# A nanobody against an Enterobacterales immunity protein

We begin with a 116-residue nanobody, modelled lying against a largely helical surface of an immunity protein from Enterobacterales.

The target: MINFKEMIERESVENILLYLAPLRSFPDIDNMFVRYKFEIIEKGLLYPAYANLLKGGMFIEDEKGHTRKGPNWKEPEFVTKKKYGIE

The starting nanobody: EVQLVESGGGLVQAGGSLGLSCSASGLTVSSNDMGWYRQAPGKQREFVARIEPDGSTYYADTVKGRFTISRDNAKNTVYLQMNSLKPEDTAVYYCSSFGRDYRSYWGQGTLVTVSS

Predicted starting complex, target first:
């Protein structure tokens, strides 16, 4: 079982997005930040972080607007090391 | 089946007020994170307000002091009172719920238009 609370509290917004944006809808990710690191949402910082990753080629969007891994995407270290209950 | 139904949207002049309601079925509003998001044309859906089971409330900086989220547990309904409205508040407003399963549920939205 993934410990999203610990993940969101300890990892950078960008690394969380690299893991979650291809897997979850943006509103679900937004709600996770509202629950566990509200300052990011309160200050409107989530979308600018995503936009920078998209512009940098870490993500691409398909024709339905869903986020997919882009040519510059790299797995975050916490995923590779299987932290927070990631298998 | 979870259903969230928003109502109360409409046309209002800048500086005015408007109250939105969200009637819930298939879940209990006092047991879930309930909230409001909004989406203006051509923009991303953005957080507006949340009320948690313990009654704690949270607001985006852009609406603090002007908007108030509340609920009526007996009617299983969530409210958003919007005061001092500005043209930039024009959007479709969505009621949301967020549970322990990390899944969001959404209504169909209600349009709020603020004219200058």

Numbering runs sequentially along each chain, without an antibody scheme. The structures and the shifts in binding are all computed, and none is measured.

The nanobody's framework does much of the touching: Y37 hydrogen-bonds to target D30 and N31, F47 rests against V34, F38 and I41, and W106 meets P27. CDR1 supplies a salt bridge from D33 to target R35, while CDR2's R50 and Y58 cover V34 and F38. In CDR3, F98 lies across target N31, M32 and R35, and Y102 reaches F4, M32 and Y36.

## F98→Y/S104→N

Our first step, F98→Y/S104→N, is predicted to impair binding severely. In CDR3, F98 lay against target M32 and its neighbors, and S104 hydrogen-bonded to D28 and N31. The added hydroxyl or the longer amide may crowd these spots, but the variant has no reliable placement to inspect.

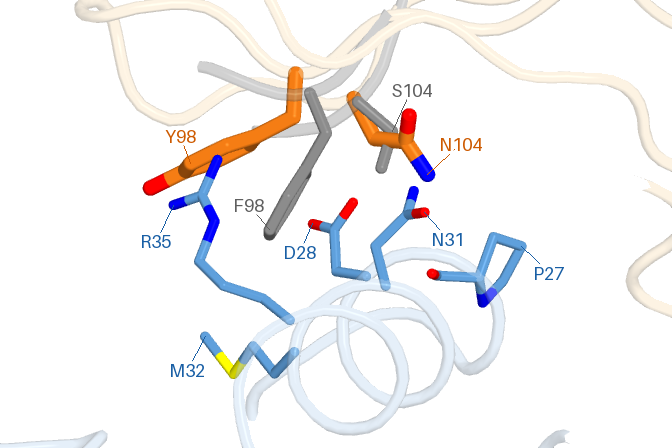
F98→Y/S104→N is overlaid on the earlier pose near target D28, N31, M32 and R35, with old side chains gray, new ones orange and target residues blue. Here and below, any dashes link polar atoms that lie close in one sampled model; the text follows the consensus of the predictions, so the two can differ.

## D33→G/R103→K/S104→R

D33→G/R103→K/S104→R underperforms in silico. It removes CDR1's salt bridge to target R35, shortens a CDR3 residue that only grazed R24 and D28, and replaces a small hydrogen-bonding serine with a long cation. The pose becomes uncertain, and we cannot single out a cause.

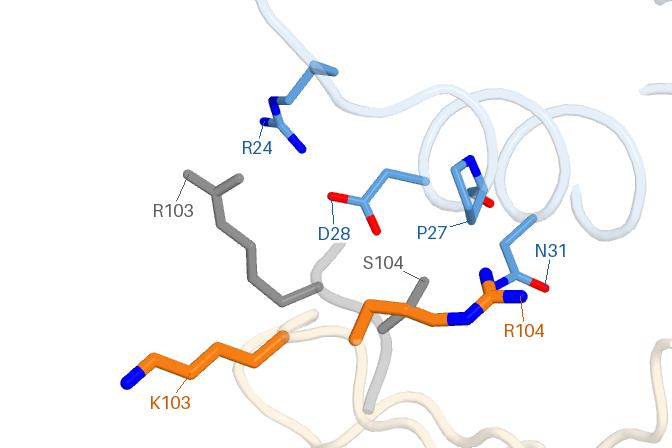
R103→K/S104→R is overlaid on the earlier pose beside target R24, D28 and N31.

## N32→D/D33→G

N32→D/D33→G, both in CDR1, is predicted to improve binding and becomes the current lead. Position 32 makes no steady contact before or after, G33 only brushes target R35, and S104 loses a backbone hydrogen bond to D28. The contacts don't explain the gain, but the D33 salt bridge appears dispensable here.

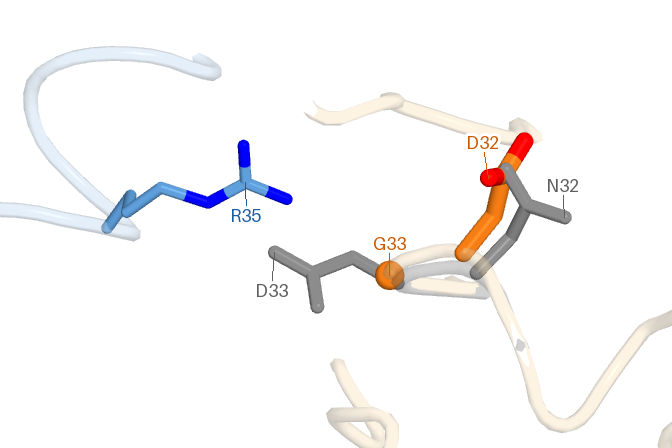
N32→D/D33→G is shown with target R35.

## F98→W

F98→W is expected to hurt badly. Phenylalanine fitted against target N31, M32 and R35, whereas the tryptophan variant finds no dependable pose. Its double ring is probably too large for this stretch of helix.

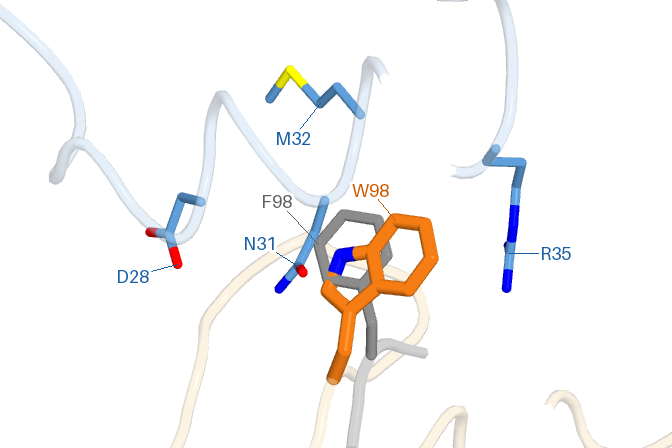
F98→W is shown beside target N31, M32 and R35.

## Y102→V

Y102→V is predicted to strengthen binding, and we carry it forward. Valine gives up tyrosine's packing and hydrogen bond with target Y36, keeps F4 and M32, and makes a backbone hydrogen bond to R24. Elsewhere, nanobody Y37 and R50 gain bonds to the backbone of N31 and R45 meets P27, while D61 loses its backbone bond to E42. A compact side chain may let the nanobody settle closer.

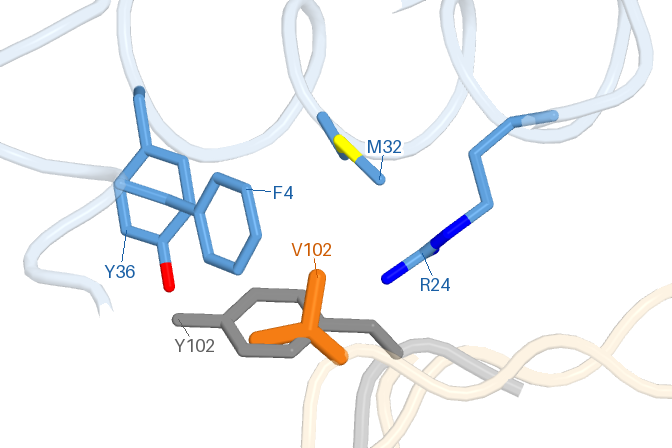
Y102→V is shown among target F4, R24, M32 and Y36.

## G33→D/S56→K/F98→L

G33→D/S56→K/F98→L outperforms the current lead in silico and replaces it. D33 restores its salt bridge to target R35, while nanobody E52 loses one. Leucine lets go of M32 but keeps N31, R35 and the backbone bond to R35. Nearby, S97 gains a backbone hydrogen bond to N31 as Y37 loses a bond to that residue. Position 56, in CDR2, has no steady contact either way. The three changes share the credit.

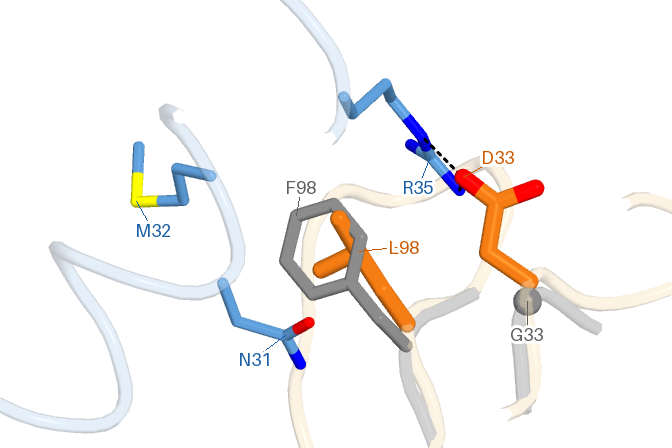
G33→D/F98→L is shown with target N31, M32 and R35.

## L98→Q

With L98→Q, binding is predicted to weaken sharply. Leucine leaned on target N31 and R35, and glutamine, similar in size but polar, leaves the pose unresolved. This suggests that the position needs a nonpolar side chain even among polar neighbors.

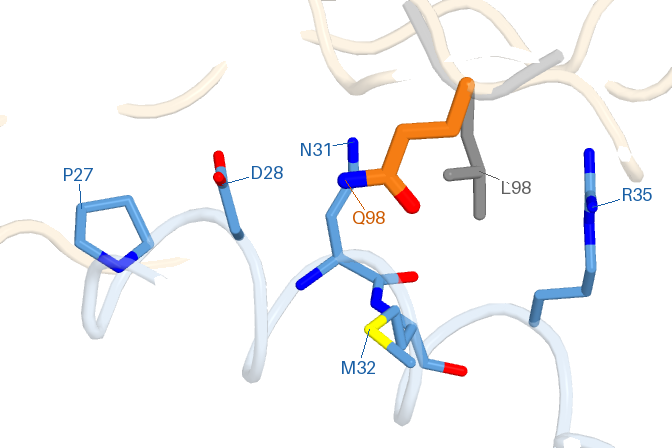
L98→Q is overlaid on the earlier pose near target N31, M32 and R35.

## R50→D/Y58→V

R50→D/Y58→V underperforms by a wide margin in silico. These CDR2 residues covered target V34 and F38, and without them no convincing complex emerges. Both replacements are shorter and may leave that hydrophobic patch exposed, and aspartate also reverses a charge.

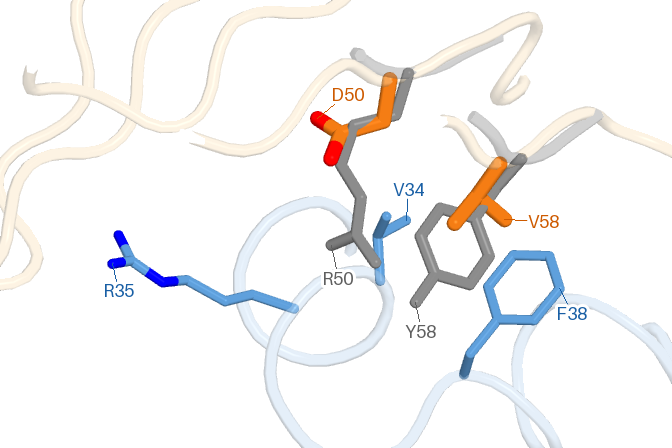
R50→D/Y58→V is shown with target V34, R35 and F38.

## G99→R

G99→R is predicted to impair binding greatly. This CDR3 glycine made a backbone hydrogen bond to target R35, and the variant cannot be placed with confidence. Arginine may crowd the loop, restrict its backbone or repel R35.

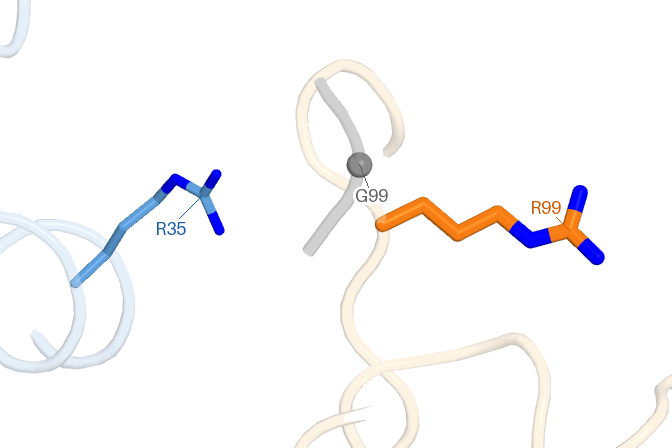
G99→R is shown beside target R35.

## Y58→N/L98→Y/G99→S

We expect Y58→N/L98→Y/G99→S to hurt considerably. It takes the ring off target F38 and enlarges both CDR3 residues that hold R35. The pose is unreliable, and any of the three could be responsible, though tyrosine at 98 has now accompanied two large predicted losses.

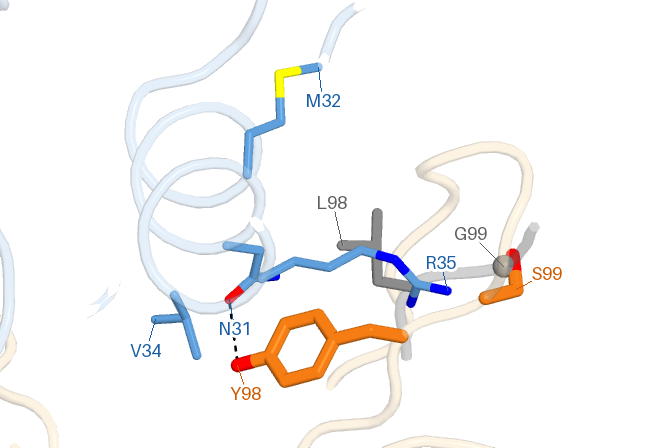
L98→Y/G99→S is shown near target N31, M32 and R35.

## D33→Y

For D33→Y, the prediction is much weaker binding. The salt bridge to target R35 goes, and so does a well-defined pose. Since an earlier lead managed with glycine here, the ring's bulk is a likelier cause than the lost charge alone.

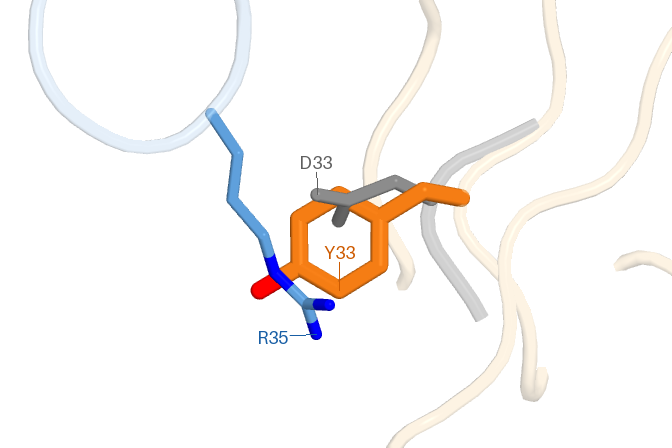
D33→Y is shown next to target R35.

## L98→F/V102→F

L98→F/V102→F heavily underperforms in silico. The rings keep the old contacts and add more, F98 with target M32 and F102 with Y36. Nanobody Y37 and S104 gain hydrogen bonds, but S97 loses its bond to N31 and W106 its bond to D28. More contact need not mean a better fit, and the added bulk may shift CDR3.

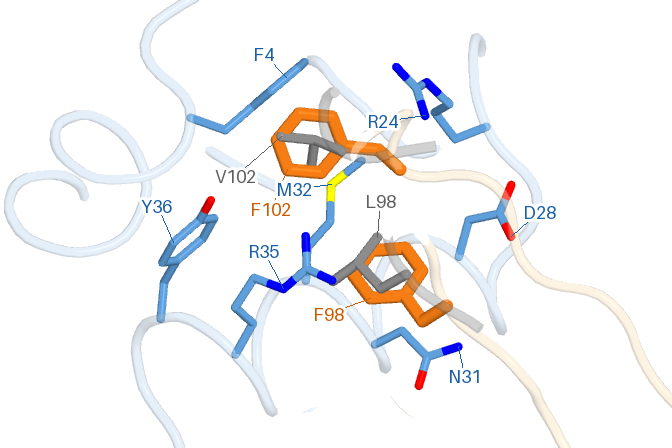
L98→F/V102→F is shown among target F4, N31, M32, R35 and Y36.

## R50→L/S97→E

R50→L/S97→E is predicted to weaken binding drastically. R50 lay against target V34, S97 made a backbone bond to N31, and the variant's position is now in doubt. Glutamate may sit poorly near acidic target D28 and D30, or leucine may lack arginine's reach.

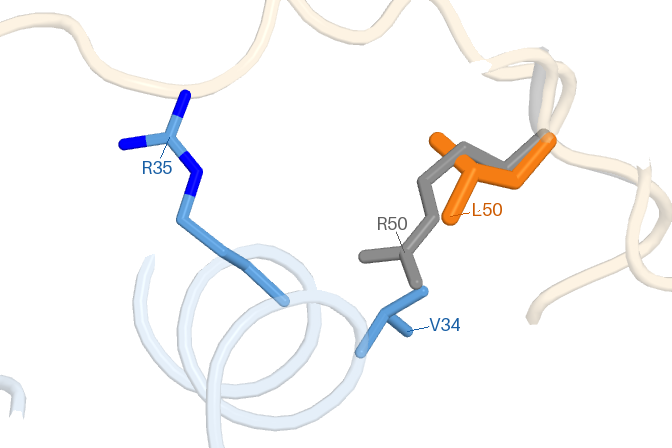
R50→L is overlaid on the earlier pose beside target V34 and R35.

## R100→M

R100→M is expected to hurt a great deal. This CDR3 arginine only skimmed target R35, yet methionine leaves no trustworthy pose. So faint a contact doesn't account for the loss; perhaps arginine supports the loop's shape or the overall charge balance.

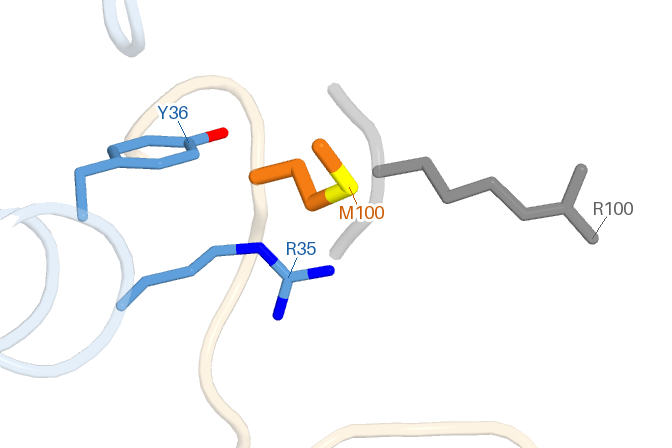
R100→M is shown near target R35 and Y36.

## Y58→H/L98→F

Y58→H/L98→F is predicted to impair binding substantially. Histidine still meets target F38, and phenylalanine regains M32. As with the previous return to F98, Y37 and S104 gain hydrogen bonds while S97 loses its bond to N31. That repetition casts suspicion on F98, though histidine may contribute.

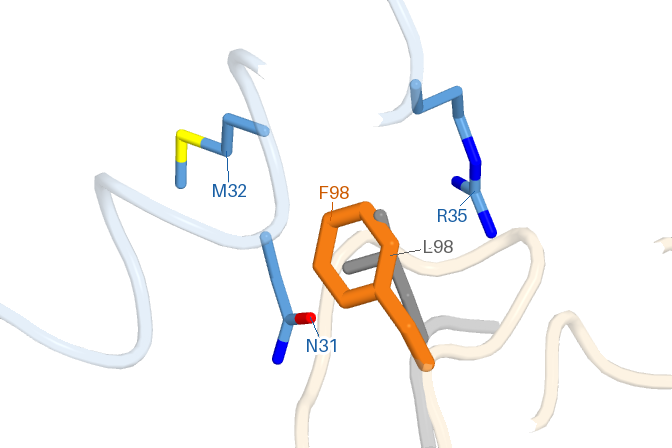
L98→F is shown against target N31, M32 and R35.

## V102→L

In silico, V102→L underperforms markedly. Leucine keeps target F4 but trades M32 and the backbone bond to R24 for R35 and Y36. Nanobody S97 loses its bond to N31, while D61 and K64 gain contacts with E42. One extra carbon and different branching seem enough to reseat the loop.

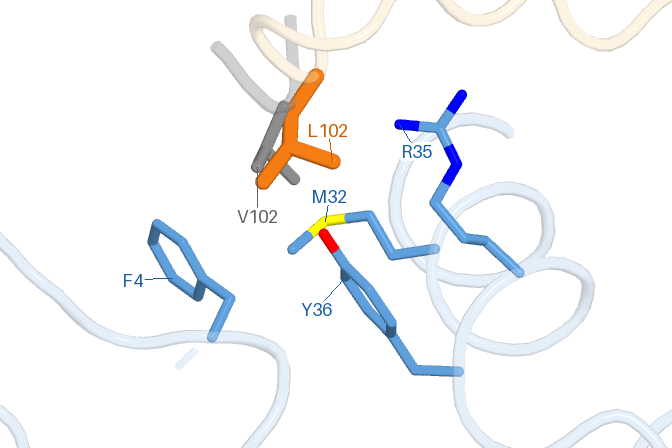
V102→L is shown among target F4, M32, R35 and Y36.

## What this target wants

The best design comes from step six and differs from the start by N32→D/S56→K/F98→L/Y102→V. It is predicted to bind far more strongly, with a confidently modelled interface.

Its sequence: EVQLVESGGGLVQAGGSLGLSCSASGLTVSSDDMGWYRQAPGKQREFVARIEPDGKTYYADTVKGRFTISRDNAKNTVYLQMNSLKPEDTAVYYCSSLGRDVRSYWGQGTLVTVSS

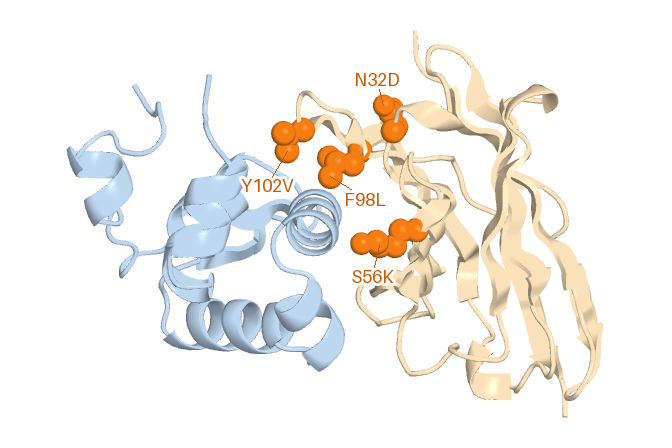
The final complex shows the target in pale blue and the nanobody in pale orange, with side chains that differ from the start as orange spheres.

The predictions favor a compact CDR3 against target N31, M32 and R35. That means a medium-sized nonpolar residue at nanobody position 98, glycine at 99 and valine at 102, with R100 retained. Aspartate at 33 pairs with target R35, although glycine is tolerated. Small serines at 97 and 104 bond to N31, and were replaced only alongside other changes.

R50 and Y58, also never changed alone, join F47 in covering target V34 and F38. Framework Y37 and W106 hold the region from P27 to N31, but their alternatives are untested.

The predictions argue against tryptophan or glutamine at 98, arginine at 99, a ring at 33 and the larger side chains tried at 102. On this surface they favor a close fit over extra bulk.